User: How can a small helical binder cover a patch of aromatic and aliphatic side chains while also satisfying the backbone groups and charges around it? That is the problem posed by this site on a VRR-NUC domain-containing protein.

The target sequence is: MTRYQFPKKRRSPRYLNASAGGSVASTPEVKVKRRVVEQLKELGAYYFYPVTGGYGSSGVPDIVGCFHGKFFAIECKAGSNKPTPLQQKNLDSIENALGAAIVVNEVNMNEVKTWLTNLL

The starting minibinder, 91 residues long, is: GLKELRKELRKIKTLLKKEGDDSLALVAEIMLFAMGQNLEAFEEMLKFMKKNEKQLRAQAKTEEQKKAVDKFFKFVEKALAFLEEEKKEKS

Structure prediction before any mutation:
Amino acid sequence: MTRYQFPKKRRSPRYLNASAGGSVASTPEVKVKRRVVEQLKELGAYYFYPVTGGYGSSGVPDIVGCFHGKFFAIECKAGSNKPTPLQQKNLDSIENALGAAIVVNEVNMNEVKTWLTNLL
Amino acid sequence: GLKELRKELRKIKTLLKKEGDDSLALVAEIMLFAMGQNLEAFEEMLKFMKKNEKQLRAQAKTEEQKKAVDKFFKFVEKALAFLEEEKKEKS
Repeated sequence: MTRYQFPKKRRSPRYLNASAGGSVASTPEVKVKRRVVEQLKELGAYYFYPVTGGYGSSGVPDIVGCFHGKFFAIECKAGSNKPTPLQQKNLDSIENALGAAIVVNEVNMNEVKTWLTNLL
Repeated sequence: GLKELRKELRKIKTLLKKEGDDSLALVAEIMLFAMGQNLEAFEEMLKFMKKNEKQLRAQAKTEEQKKAVDKFFKFVEKALAFLEEEKKEKS
């Protein structure tokens, strides 16, 4: 027999962050992305989020942009997480197209500004 | 306009992927995202592609890849011309 259920089923923290408009604590990966974006803003780089709406099919990097005529892509990871094989293939493809690519986590996320300026 | 350019770029992305140019296919996909979010970034990507056209064309290995890459760079020129015309209309 089905019993009474509470009317409020909670989704994952990632979903709640999207719904609540920023009132919920960030995940470690979101903190990495935020720190990266802060540096892009400080440099005045053009950037955007090539997010696929739930398909996940492309493995496209988290952040893509241009800085002084150099095309770049940044894959953000939490802790020891590594790019998936598809994500890594896409980072390699960006380098083959003469762009620059980097994987960042909490260890190197503060180095993005220097990384971009050194590409010039 | 921009809607027609987006449709054309989707076809070019599919063709590049089919012919095994995964690098330019990914660039085309990223350009599609840029067109919907940041037109300045889209224009900068087009300029970057044009700046590196000779080197990128030289990477094509098969005749089919060369044809697909040619369509991509003809698109780059068409899109840059469209954006330049849009700037004149706003000035």

Expert: The structures and binding effects discussed here are all computed, so they are plausible estimates rather than measurements. The binder lays its second and third helices across the target's Tyr46, Phe48, Phe71, Ile94 and Leu98. Around them, binder Asp22 forms a salt bridge with target Lys89, and several polar residues hydrogen bond to the target's backbone. Both chains have a Phe48, but mutations always refer to the binder.

User: What happens with Glu40Leu and Met45Glu?

Expert: This candidate is predicted to bind far worse than the start. Leu40 keeps the contact with target Tyr46, but where Met45 lies against target Phe48 and Phe71, Glu45 meets only Phe71. Placing a carboxylate among aromatic rings is probably costly, though the two mutations are not separated.

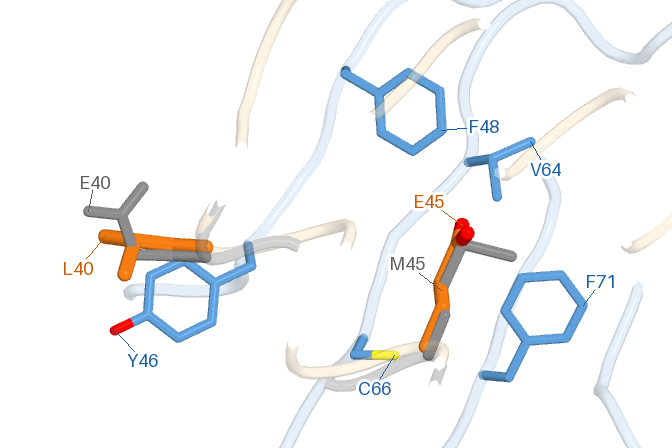
Met45Glu and Glu40Leu near target Tyr46, Phe48 and Phe71, with old side chains gray, new ones orange and target residues blue. The close-ups each come from a single predicted structure, whose polar contacts are dashed; the description keeps to bonds found in a majority of the models.

User: And Gln37His with Phe48Leu?

Expert: Predicted binding is much worse, and no reliable arrangement of the complex emerges. In the start, Gln37 touches target Phe48 and hydrogen bonds to the Tyr49 backbone, while binder Phe48 rests on target Phe71 and Leu98. Disturbing either could be responsible.

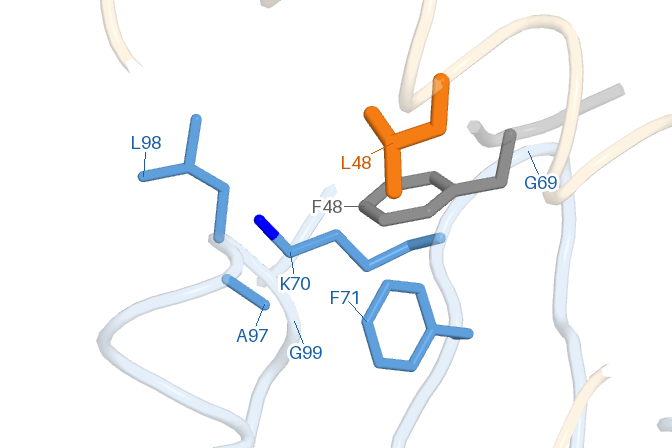
Binder Phe48Leu beside target Phe71 and Leu98.

User: What about Asp22Ser, Gln37Lys and Gln55Met?

Expert: Together they are expected to bind far worse than the start. Ser22 gives up the salt bridge to target Lys89, and Lys37 loses the backbone hydrogen bond, only grazing target Val51. Met55 still touches target Leu98, so the lost polar interactions are the likelier cause.

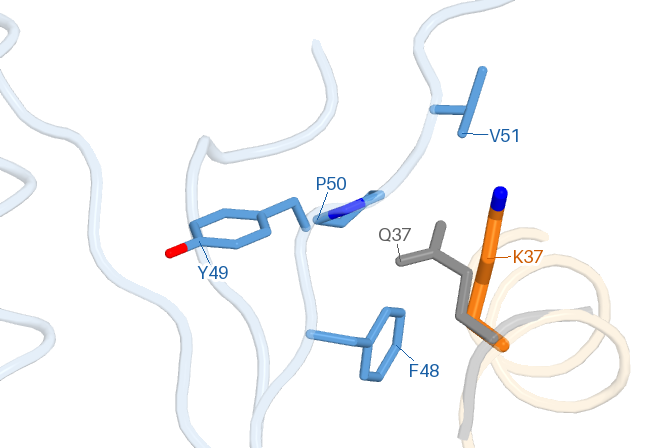
Gln37Lys near target Phe48, Tyr49, Pro50 and Val51.

User: How do Phe33Tyr, Glu40Ser and Met45Val fare?

Expert: The candidate is predicted to bind about as well as the start, which remains the running best. Tyr33 stays on target Phe48 and Pro50 but leaves Val51, and Ser40 still meets target Tyr46. Val45 keeps only target Phe71, just as glutamate does, suggesting that staying nonpolar matters more here than reach.

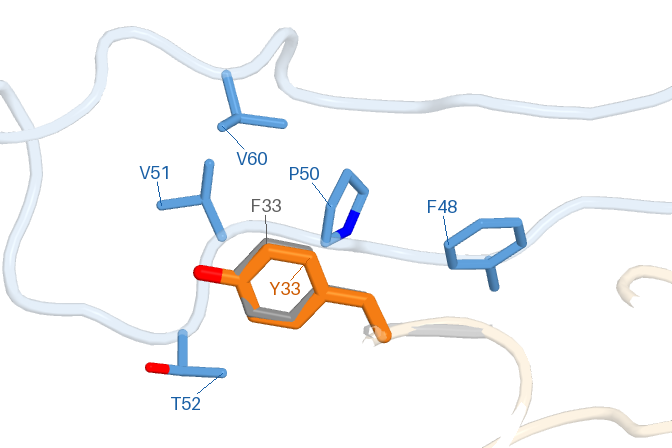
Phe33Tyr beside target Phe48, Pro50 and Val51.

User: Suppose the mutations are Ser23Glu and Phe33Trp.

Expert: Modelled binding becomes much worse. Glu23 touches target Ser93 and Asn96 but lacks serine's hydrogen bond to the Ser93 backbone. Trp33 keeps target Pro50 while trading Phe48 and Val51 for Thr52 and Val60. Either the missing bond or the bulkier ring may be to blame.

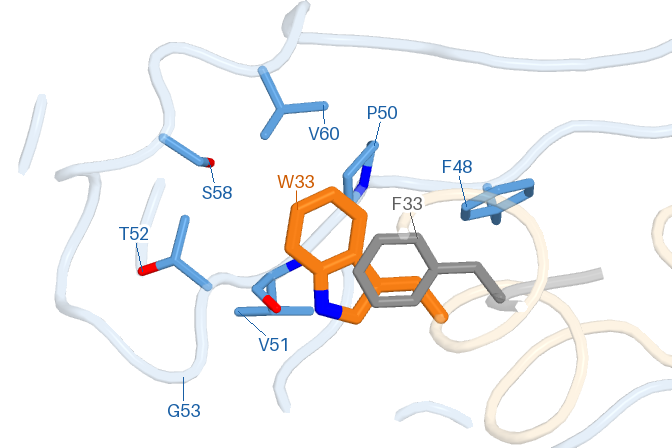
Phe33Trp among target Phe48, Pro50, Thr52 and Val60.

User: What do Ser23Ile, Phe48Val and Gln55Lys do?

Expert: They leave the design predicted to bind far worse. Ile23 gains packing but loses the backbone hydrogen bond, and Val48 meets target Gly69 instead of Phe71 and Leu98. Lys55 bonds to the backbone of target Asn96 and Ala97, and binder Met49 reaches target Leu98, yet binder Leu56 and Gln59 lose their contacts. The new interactions apparently cannot replace the old.

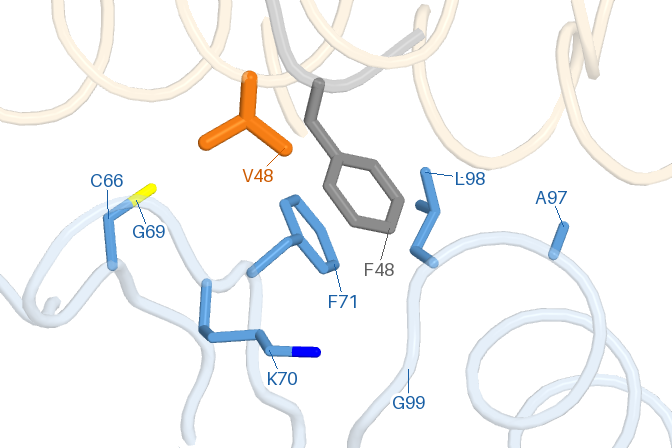
Binder Phe48Val near target Gly69, Phe71 and Leu98.

User: And Leu26Ile, Phe33Tyr and Glu44Gly?

Expert: This candidate is predicted to bind better and becomes the running best, so all three mutations carry forward. Ile26 adds target Ser93 to its contacts with Asn90 and Ile94. Tyr33 keeps target Pro50 and Val51 and exchanges Phe48 for Val60. Gly44 leaves target Tyr46 and only brushes Cys66, while binder Ser23 shifts its packing to target Asn96 and Ala97. A closer fit at 26 or removing a charge beside nonpolar residues at 44 could help, but no mutation can be credited alone.

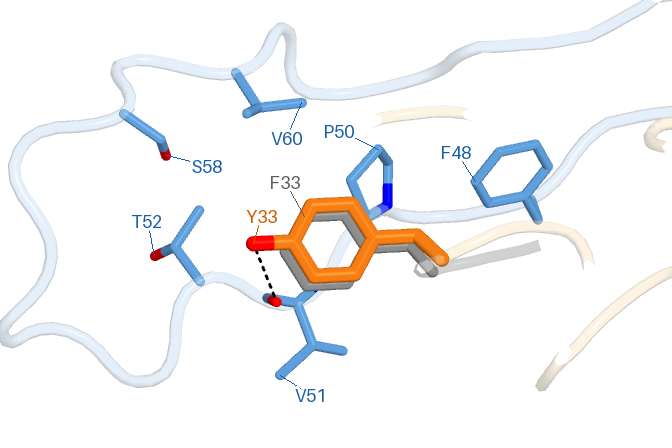
Phe33Tyr beside target Pro50, Val51 and Val60.

User: From there, what about Glu29Phe, Asn38Ser and Glu40Leu?

Expert: The prediction is for much worse binding, with no dependable placement of the binder. In the running best, Glu29 touches target Val60, Glu40 touches target Tyr46, and Asn38 hydrogen bonds to the backbone of target Tyr47. Serine may be too short for that bond, but the new contacts are unknown.

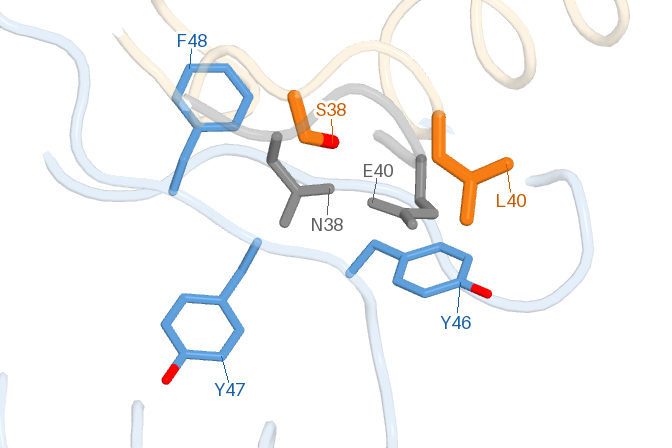
Asn38Ser and Glu40Leu laid onto the earlier design's pose, near target Tyr46, Tyr47 and Phe48.

User: How about Asp22Tyr, Glu29Asn and Gln55Ile?

Expert: These are expected to bind far worse than the running best. Tyr22 cannot form the salt bridge with target Lys89, Asn29 scarcely reaches target Val60, and Ile55 stays on target Leu98. Binder Ser23 also loses its hydrogen bond and binder Ile26 leaves target Ile94, suggesting that this end of the second helix loosens.

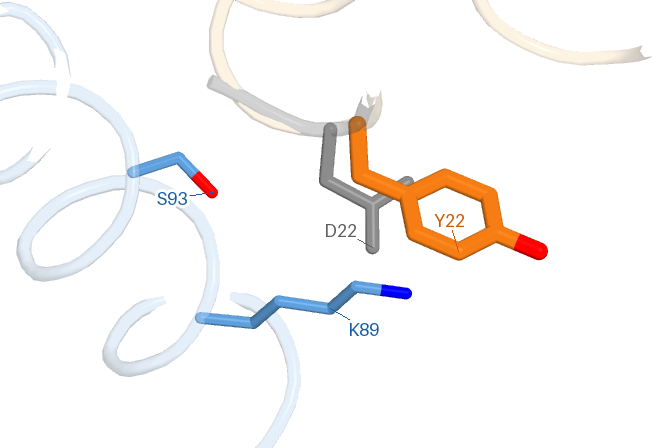
Asp22Tyr near target Lys89 and Ser93.

User: What follows from Asp22His, Tyr33Phe and Phe48Gly?

Expert: Computed binding is far worse. His22 loses the salt bridge, and Phe33 lies on target Phe48 and Pro50. Binder Phe48 covers target Lys70, Phe71, Leu98 and Gly99, whereas glycine just skims Gly69. Binder Val27 picks up target Phe71, but probably cannot make up for an entire ring.

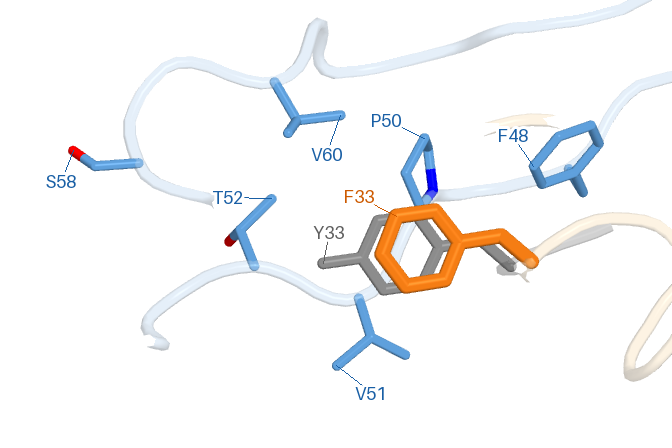
Tyr33Phe beside target Phe48, Pro50, Val51 and Val60.

User: And Asn52Ser with Leu56Met?

Expert: The pair is predicted to bind much worse. The shorter Ser52 nearly loses target Leu98, while Met56 keeps target Ala97 and Leu98. Binder Gln59 no longer bonds to the backbone of target Asn96, so this stretch may depend on precise side-chain shapes.

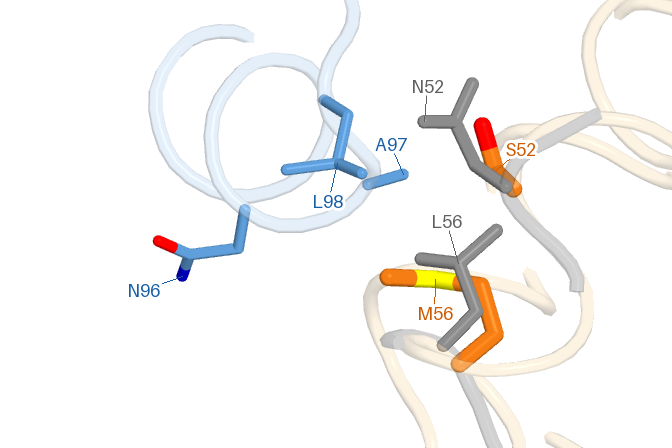
Leu56Met and Asn52Ser near target Asn96, Ala97 and Leu98.

User: What of Asp22Glu, Glu40Lys and Phe48Leu?

Expert: Much worse binding is predicted, and the complex is too uncertain to read contacts from. The mutations alter the partners of target Lys89, Tyr46 and Phe71. Every candidate replacing binder Phe48 fares poorly, which hints that the ring matters, although each carries other mutations too.

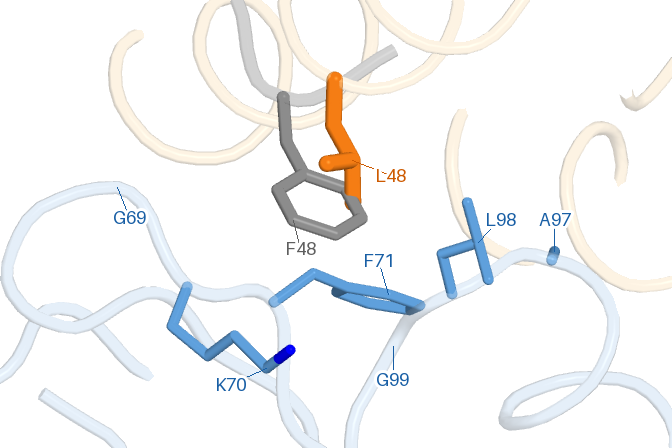
Binder Phe48Leu among target Lys70, Phe71, Leu98 and Gly99.

User: How do Gln55Pro and Leu56Val fare?

Expert: This candidate is expected to bind far worse, with no trustworthy bound structure. Both original residues lie against target Leu98, and Leu56 also meets target Ala97. Proline interrupts helical hydrogen bonding and valine is a weak helix former, so the third helix may be destabilized.

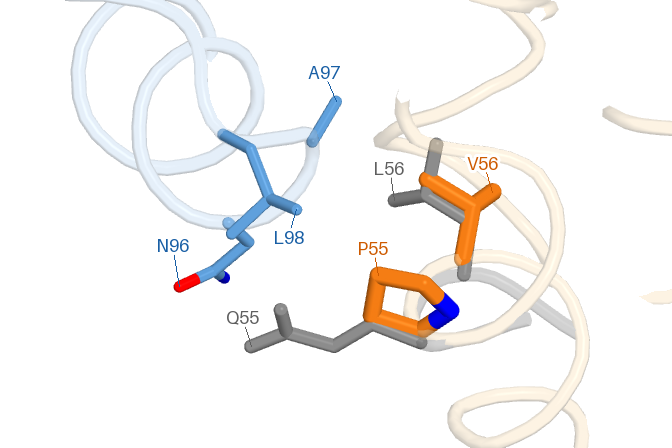
Leu56Val and Gln55Pro near target Asn96, Ala97 and Leu98.

User: What happens with Ala41Val and Leu83Phe?

Expert: The design is predicted to bind far better, and both mutations join the running best. Ala41 touches only target Phe48, whereas Val41 reaches target Tyr46, Tyr47, Phe48 and Gly65, plausibly filling a hollow with its two methyl groups. Binder Gln37 also gains a hydrogen bond to the backbone of target Pro50. Phe83 makes no consistent target contact, so the contacts suggest no role for it.

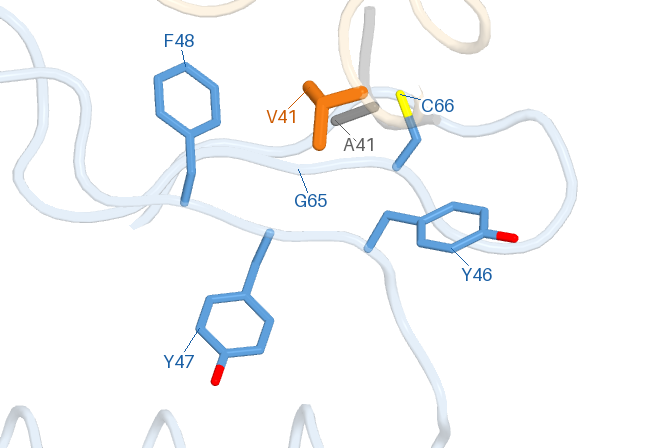
Ala41Val among target Tyr46, Tyr47, Phe48 and Gly65.

User: And Lys3Arg with Ser23Ala?

Expert: Predicted binding is essentially unchanged, and neither mutation is kept. Position 3 has no lasting contact with the target either way. Ala23 loses the bond to the backbone of target Ser93 but still sits against Asn96 and Ala97. That bond looks dispensable here, so any harm from glutamate or isoleucine at 23 may instead reflect their size.

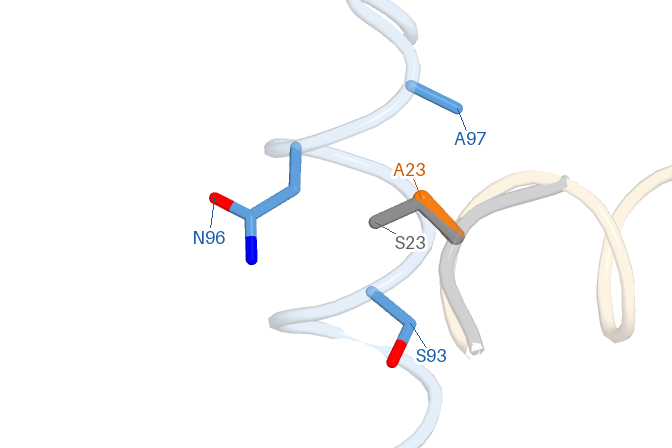
Ser23Ala near target Ser93, Asn96 and Ala97.

User: What about Glu29Asp, Met45Lys and Gln59His?

Expert: Modelled binding is much worse, and the binder finds no convincing position. In the running best, Glu29 brushes target Ser58 and Val60, Met45 rests on target Phe71, and Gln59 bonds to the backbone of target Asn96. A charge at 45 is again a suspect, though the other mutations may contribute.

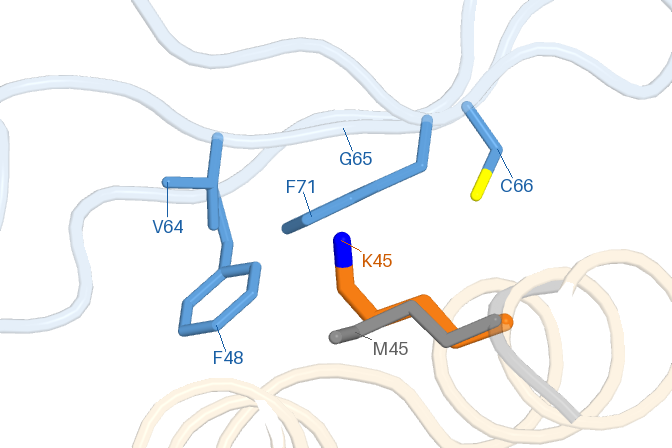
Met45Lys laid onto the earlier design's pose, near target Phe48, Val64 and Phe71.

User: What do Ser23Ala and Val41Ala do?

Expert: This candidate is predicted to bind far worse than the running best. Ala23 again lacks the hydrogen bond, and Ala41 retreats to target Phe48 alone, which binder Ile30 now also touches. Since Ser23Ala appears tolerated alongside Lys3Arg, and Phe83 is still present, the loss points to Val41 as the main source of the earlier gain.

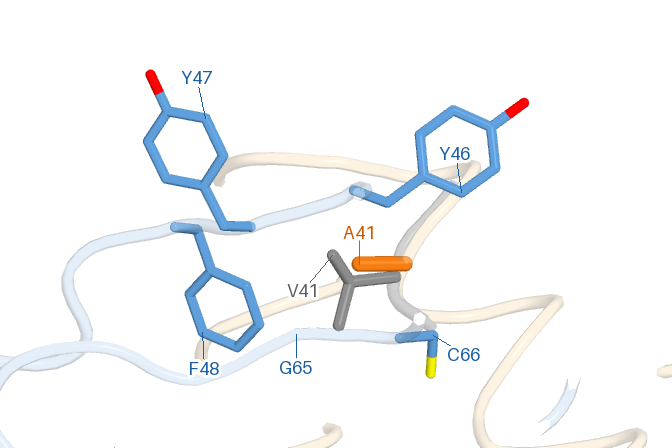
Val41Ala among target Tyr46, Tyr47, Phe48 and Gly65.

User: Which design is best overall?

Expert: It is the one carrying Leu26Ile, Phe33Tyr, Ala41Val, Glu44Gly and Leu83Phe. It is predicted to bind far better than the start, with a confidently modelled interface.

Its sequence is: GLKELRKELRKIKTLLKKEGDDSLAIVAEIMLYAMGQNLEVFEGMLKFMKKNEKQLRAQAKTEEQKKAVDKFFKFVEKALAFFEEEKKEKS

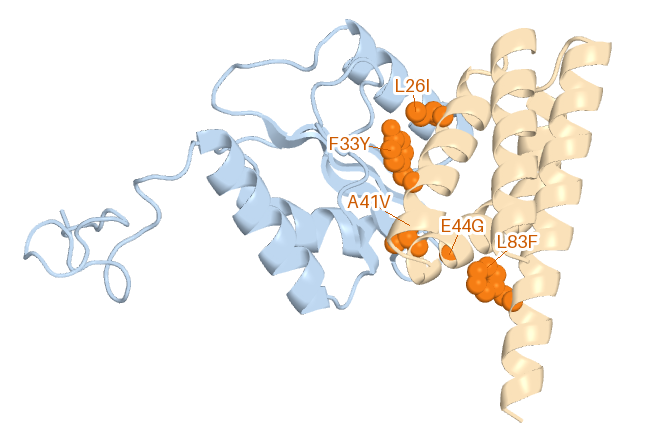
The final complex, with the target pale blue, the binder pale orange and side chains that differ from the start as orange spheres.

User: So what does this target want from a binder?

Expert: The predictions favor a closely fitted nonpolar center. The clearest case is valine at binder position 41, against target Tyr46, Tyr47, Phe48 and Gly65. They also favor phenylalanine at 48 over target Phe71 and Leu98, a nonpolar residue at 45, and phenylalanine or tyrosine at 33 beside target Pro50. Binder Ile26 and Ile30 cover target Ile94, while binder Asn52, Gln55 and Leu56 gather around target Leu98.

At the rim, the predictions favor binder Asp22 paired with target Lys89, a small residue at 23, and binder Gln37, Asn38 and Gln59 offering amides to the target's backbone. They argue against a charge at 45, smaller side chains at 41 or 48, proline within the third helix, and giving up the salt bridge. Most of these preferences are inferred from mutations made together, so they are less certain than the one for valine at 41.